# Substitutions in a nanobody directed at a Bacillales stress protein

A largely helical protein surface poses a chemical problem: hydrophobic side chains lie among charged and polar ones, and a binder must cover the former without stranding the latter. The target here is a metalloregulation DNA-binding stress protein from Bacillales, possibly a single domain of it, and the binder is a nanobody. All structures and binding effects described are computed, and none is measured.

Target sequence: MNLENVLNQQIADFNVLYTKLHRFHWYVKGPQFFTLHEKFEEFYNETADYIDEYAERLLAIGGSPIATMKQFLQAATLSEDGNEQTSKRVKKW

Starting nanobody: EVQLVESGGGLVQAGGSLRLSCVASGITFSILILAWYRQPPGNERDWVATIGIRSSMQADSVKGRFTVSRDNAKNTLYLQMNSLEPEDTATYYCWDMFNEIWGQGTLVTVSS

In silico complex, binder last:
């Protein structure tokens, strides 16, 4: 896999992660709620910074960052979906 | 297929230290957000610590005593546990946020 494809896969995976972190931020419940709620927000803000850093690096080496949701889903190795068992477990964070 | 395997549990005296490991396979480790949970005997699974890409956090009950870290070259998450107390006795699990999967657990027993 060449460097452009690797960087674009990372950009895609970070975009999927960003969306999953928002879901965890919104739906977290349980005794650790306040701590986890704040930290998921910190994590998705960090992820947004990485997305920009990777895209700008790719531009700097003459590549073309992917930039649509369809492209992200096509290139990502991570799933945006949780399974039903996992979704029920998320509410107990 | 993503797999998480915990190790390093065992019997330790109160005041002692233990280092747990969680080895991840089948995924690019550096982008994972990983957590340690523990399940004391007869109780629900409780959050212990989480490590993200740049930062980490720990539950108030373990702050100052436990440190979470990662070695991306070895695809390994660590939990350094110091000043162990009997209340820390539990099965410790690692959890992968992206794939929403658990490891098998490693038992830690802290004797008084």
């Amino acid at each position: 896999m060449n460097l452009e494809n690797v960087l674009n896969q990372q950009i895609a995976d970070f975009n999927v992660l960003y969306t999953k972190l928002h879901r965890f931020h919104w739906y977290v419940k349980g005794p650790q709620f306040f701590t986890l709620h704040e930290k998921f927000e910190e994590f998705y803000n960090e992820t947004a910074d990485y997305i920009d850093e990777y895209a700008e690096r790719l531009l700097a080496i003459g590549g073309s960052p992917i930039a649509t949701m369809k492209q992200f889903l096509q290139a990502a190795t991570l799933s945006e979906d949780g399974n039903e068992q996992t979704s029920k477990r998320v509410k107990k964070w | 297929e993503v797999q998480l395997v915990e190790s390093g549990g065992g019997l330790v005296q109160a005041g002692g230290s233990l280092r747990l490991s969680c080895v991840a396979s089948g995924i690019t480790f550096s982008i994972l957000i990983l957590a340690w949970y523990r399940q004391p005997p007869g109780n629900e699974r409780d959050w212990v610590a989480t490590i993200g890409i740049r930062s980490s956090m720990q539950a108030d009950s373990v702050k100052g005593r436990f440190t979470v870290s990662r070695d991306n070259a070895k695809n390994t998450l660590y939990l350094q546990m110091n000043s162990l107390e009997p209340e820390d006795t539990a099965t410790y699990y690692c959890w992968d946020m992206f794939n929403e999967i658990w490891g098998q657990g490693t038992l830690v027993t802290v004797s008084s």

Numbering is sequential along each chain. Substitutions always belong to the nanobody, and each mutant is compared with the parent sequence, meaning the best design so far.

## I53L and R54L

Both positions lie in CDR2 and lack defined contacts, because the starting design cannot be placed reliably on the target. The mutant comes out behind in the prediction and is dropped. Its placement is equally uncertain, so contacts offer no explanation.

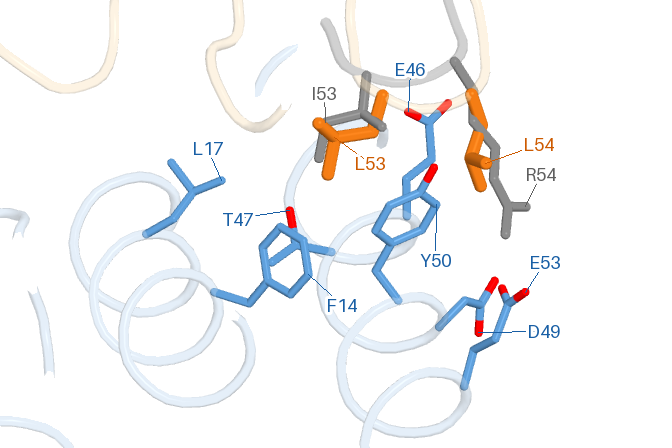
I53L and R54L near target F14, Y50 and E53, with old side chains gray, new ones orange and target residues blue. The close-ups each come from a single predicted structure, whose polar contacts are dashed; only those that persist from model to model count as bonds in the text.

## F29G, G52H, S55T and F98L

These substitutions span all three CDRs of the still unplaced nanobody. The predicted effect is positive, and the mutant becomes the parent sequence.

A defined interface appears. H52 lies against target F43 and E46 and hydrogen-bonds to T47, while T55 hydrogen-bonds to target E46. L98 meets target L17 and L78 and forms a backbone hydrogen bond with K20, whereas G29 only grazes target Q9. Polar anchoring alongside hydrophobic burial may settle the nanobody, though no single substitution can be credited.

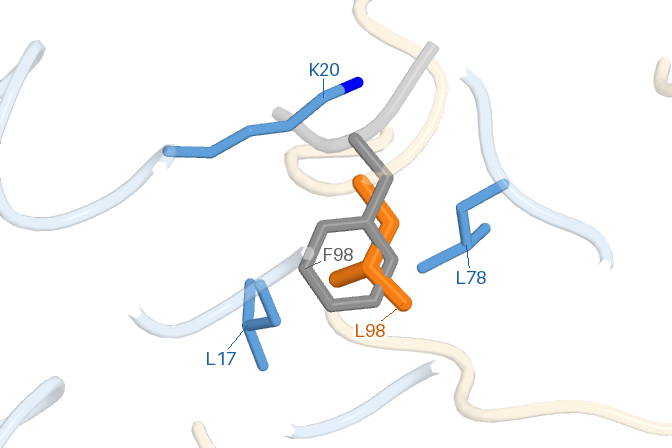
F98L with target L17, K20 and L78.

## S30I, H52Y, T55I and L98Y

In CDR1, S30 brushes target Q10 and D13, while H52, T55 and L98 make the contacts just described. The mutant comes out about level in the prediction, and the parent sequence stays.

I30 rests on target Q10, Y52 additionally reaches target L17 and L21, and Y98 hydrogen-bonds to target D13. However, the hydrogen bonds from position 55 to target E46 and from position 98 to target K20 disappear. Gains and losses may cancel.

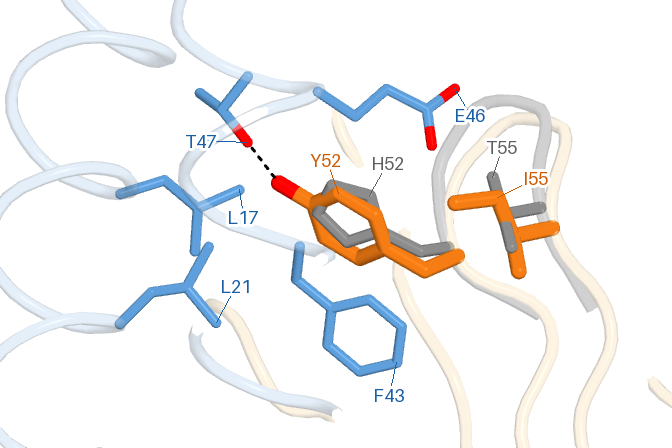
H52Y and T55I with target L17, L21, F43, E46 and T47.

## I53R and W95Y

I53 sits against target F14, E46 and Y50, and W95 of CDR3 lightly touches target W93. The predicted effect is strongly negative, so neither substitution is kept. The nanobody loses its defined placement. A long, charged arginine may fit poorly against the aromatic pair, but the smaller ring at 95 could also be responsible.

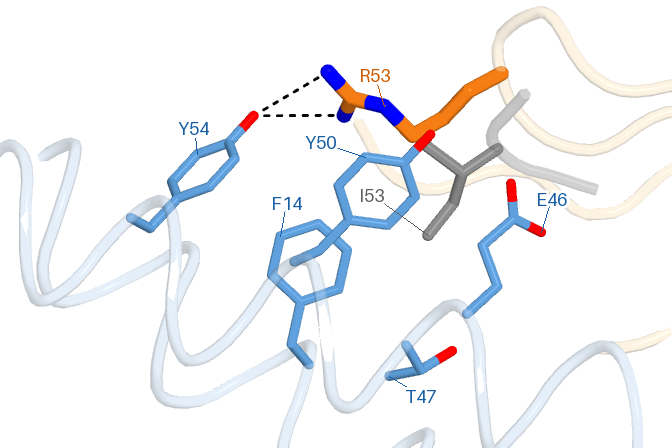
I53R with target F14, E46, Y50 and Y54.

## M57S and N99R

M57 of CDR2 contacts target K39, E42 and F43, and N99 of CDR3 skims target L78. This mutant comes out ahead in the prediction and replaces the parent sequence.

S57 retains only target K39, and R99 marginally touches target K20, S79 and N83. Elsewhere, nanobody L32 settles against target D13, F14 and L17, as I31 releases target D13 and F14 and H52 leaves target F43. The benefit may come from this rearrangement more than from the new side chains.

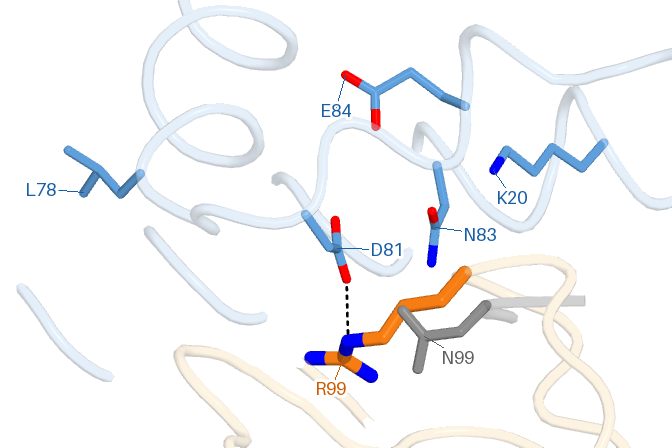
N99R with target K20, L78, N83 and E84.

## I53V

I53 now rests on target F14 and Y50. Shortening it to valine has a positive predicted effect and is carried forward. V53 keeps both partners, although T55 loses its packing with target E46 and S57 with target K39. The smaller branched side chain may fit the rings more comfortably, but the contacts alone do not explain the gain.

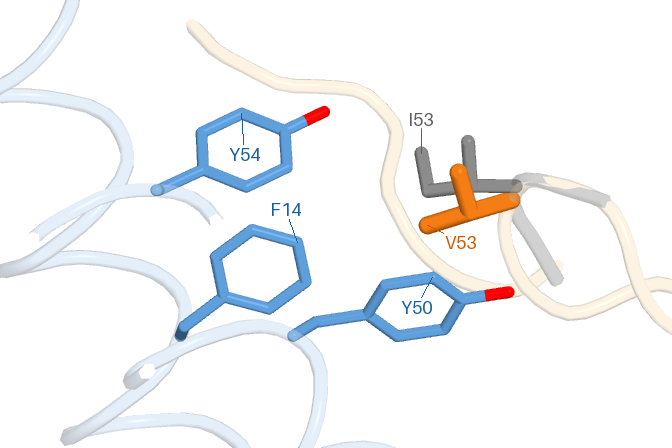
I53V with target F14, Y50 and Y54.

## S30N, L98P, R99L and I101V

S30 hydrogen-bonds to target D13. In CDR3, L98 covers target D13, V16, L17 and L78, R99 leans on target L78, and I101 grazes target R89. The mutant falls far behind in the prediction and is discarded.

N30 bonds to target Q10 instead, P98 gives up target D13 and V16, L99 stays on target L78, and V101 has no stable partner. Nanobody E100 also loses its packing with target K20. Proline may restrict the loop and cover too little surface, though its effect is not isolated.

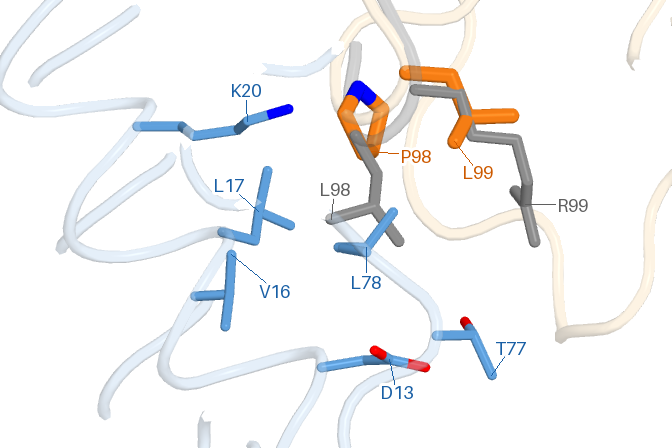
L98P and R99L with target D13, V16, L17, K20 and L78.

## S57K and R99Y

S57 has only fleeting contact with target K39 and F43, and R99 lies against target L78. The predicted effect is neutral, leaving the parent sequence in place. K57 forms salt bridges with target E42 and E46, while Y99 merely brushes target K20, S79 and E84. Exposed salt bridges may barely repay the cost of removing water from their charges.

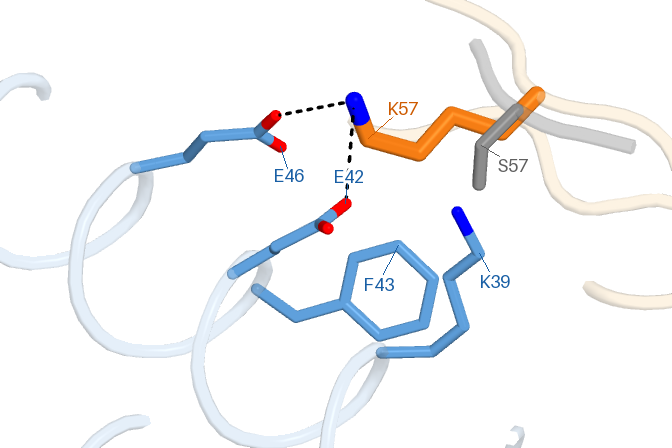
S57K with target K39, E42, F43 and E46.

## R99Y

Here R99, resting on target L78, is replaced alone. The prediction is essentially unchanged, and arginine stays. Y99 keeps that contact and adds a hydrogen bond to target T77, which suggests a tolerant position where an extra bond is worth little.

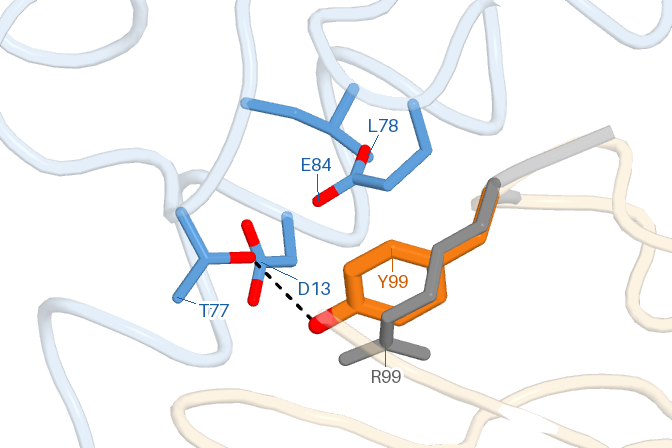
R99Y with target T77, L78 and E84.

## S30K

S30 touches and hydrogen-bonds to target D13. Lysine comes out even with it in the prediction and is not adopted. K30 lies against target Q10 and forms no salt bridge with D13, so the serine's bond appears dispensable.

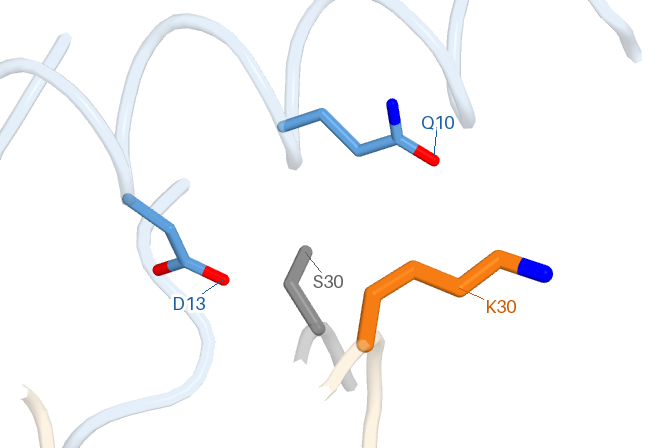
S30K with target Q10 and D13.

## R54E

R54 lies against target Y50, shares a backbone hydrogen bond with it, and forms a salt bridge with target E53. Reversing the charge has no appreciable predicted effect, and the parent sequence stands. E54 only skims target Y50, but H52 gains contacts with target E46 and T47, including a hydrogen bond to E46. These may compensate, or the salt bridge may contribute little.

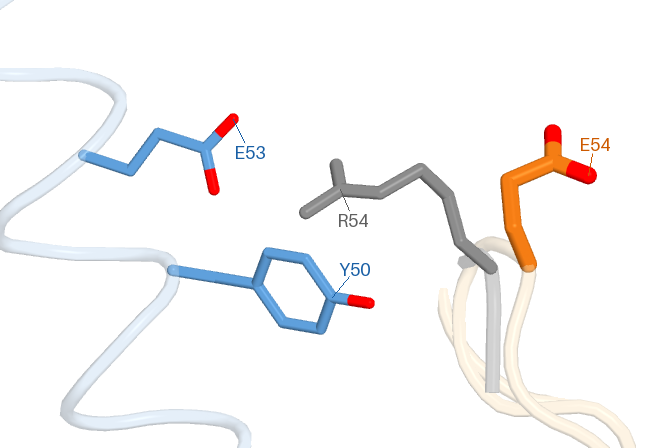
R54E with target Y50 and E53.

## M97W and E100D

In CDR3, M97 contacts target F40 and F43, while E100 lies against target F24 and forms salt bridges with K20 and R23. The predicted effect is heavily negative, and the mutant is set aside. No reliable placement remains. Tryptophan may be too bulky where flexible methionine fits, aspartate may be too short to reach the basic residues, or both.

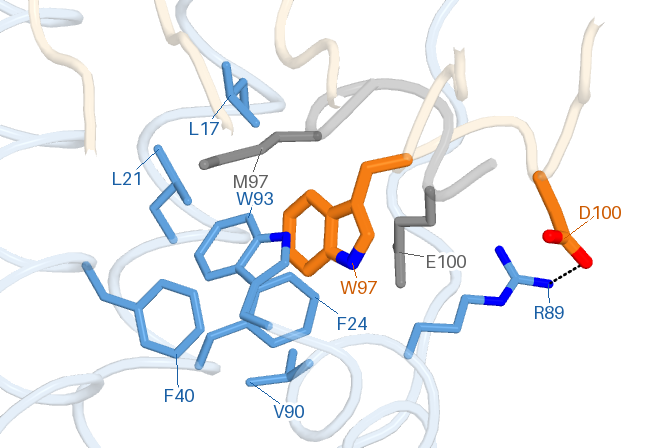
M97W and E100D with target L21, F24, F40 and V90.

## L98Y and I101Y

L98 covers target D13, V16, L17 and L78, with a backbone hydrogen bond to K20, and I101 just reaches target R89. The pair comes out ahead in the prediction and enters the parent sequence.

Y98 preserves those contacts and adds a hydrogen bond to target D13, while Y101 has no lasting partner. Nanobody S30 switches from target D13 to Q10, and T28 gains a backbone hydrogen bond with target T77. Tyrosine plausibly suits position 98 by offering both a ring and a hydroxyl. Unlike in the earlier mutant containing L98Y, the bond to target K20 survives.

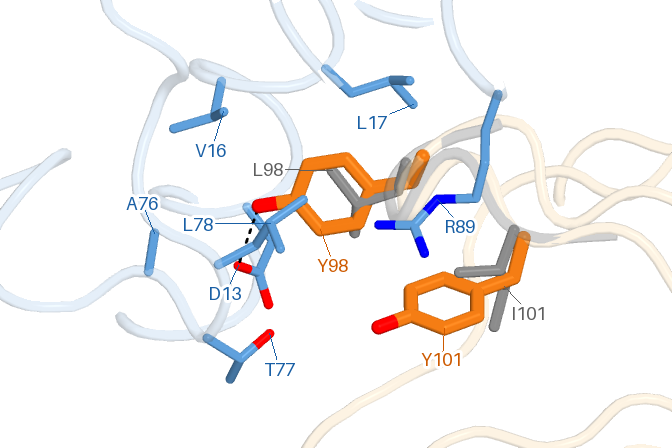
L98Y and I101Y with target D13, V16, L17, L78 and R89.

## L32V and S57N

L32 of CDR1 spans target D13, F14 and L17, and S57 touches target K39. The predicted effect is negative, so both are retained. N57 gains a hydrogen bond to target K39 and contact with F43, but V32 reaches only target F14. Lost hydrophobic coverage probably outweighs the added polar bond.

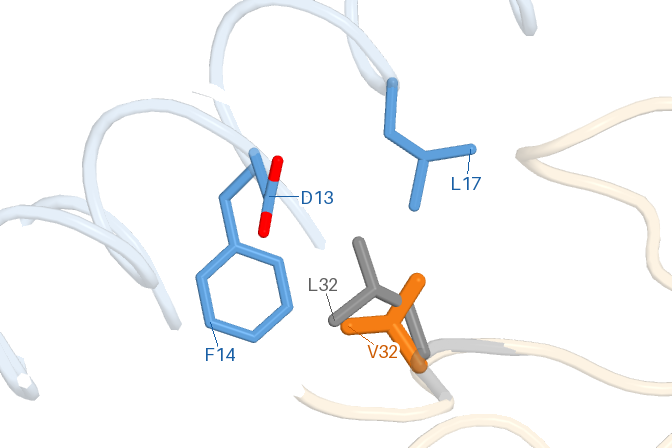
L32V with target D13, F14 and L17.

## S30D and I33A

S30 hydrogen-bonds to target Q10, and I33 of CDR1 sits against target L17 and F43. The prediction puts this mutant far behind, and it is not kept. Neither new residue holds a steady contact, the nanobody shifts, and L32 loses target D13 and L17. Alanine probably leaves a hydrophobic gap, and aspartate may be repelled by target D13.

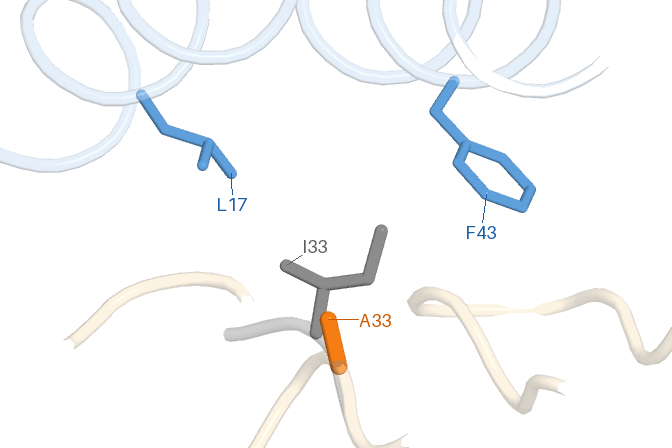
I33A with target L17 and F43.

## R54K and Y98L

R54 engages target Y50 and E53, and Y98 hydrogen-bonds to target D13 while covering V16, L17 and L78. The mutant comes out behind in the prediction, and the parent sequence is retained.

K54 reproduces the arginine's contacts, whereas L98 loses the bond to target D13, which S30 takes over. Nanobody M97 also leaves target L21, and D46 leaves target Q32. This supports a contribution from the tyrosine, without separating the two substitutions.

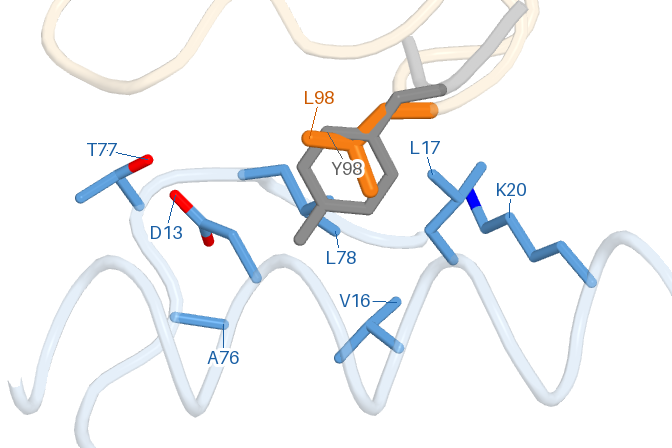
Y98L with target D13, V16, L17, K20 and L78.

## The resulting design

The best design is the mutant that introduced L98Y and I101Y. Relative to the start it carries F29G, G52H, I53V, S55T, M57S, F98Y, N99R and I101Y. It comes out far ahead in the prediction, with a confidently modelled interface.

Final nanobody: EVQLVESGGGLVQAGGSLRLSCVASGITGSILILAWYRQPPGNERDWVATIHVRTSSQADSVKGRFTVSRDNAKNTLYLQMNSLEPEDTATYYCWDMYREYWGQGTLVTVSS

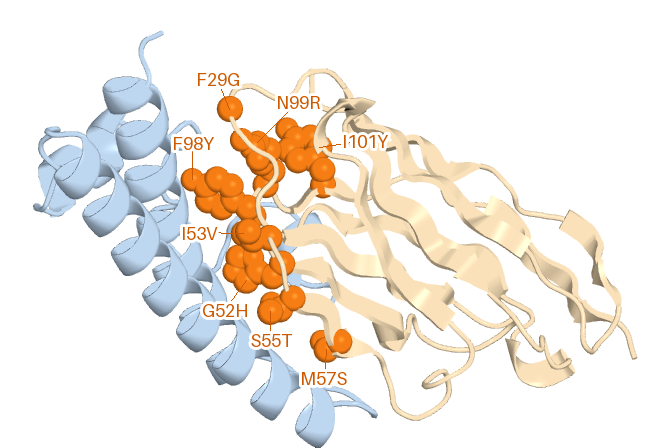
The final complex, with the target pale blue, the nanobody pale orange and side chains that differ from the start as orange spheres.

## What this target wants from a binder

The predictions favor well-fitted hydrophobic coverage of target F14, L17, F24, F40, F43 and Y50. The nanobody supplies it through L32 and I33, a compact V53, a flexible M97 and an aromatic W95, with framework W47 extending the interface over target T35, L36 and K39.

Around this core, the favored designs carry polar groups that reach their partners: H52 to target T47, T55 to target E46, Y98 to target D13, and E100 to target K20 and R23. Nanobody positions 30, 54, 57 and 99 tolerate some variation, and added salt bridges or hydrogen bonds there bring no evident predicted gain.

The predictions argue against shortening nanobody residues 32, 33 or 100, or placing arginine at 53, tryptophan at 97 or proline at 98. Each of these appears only alongside other substitutions, so the individual cautions remain inferences.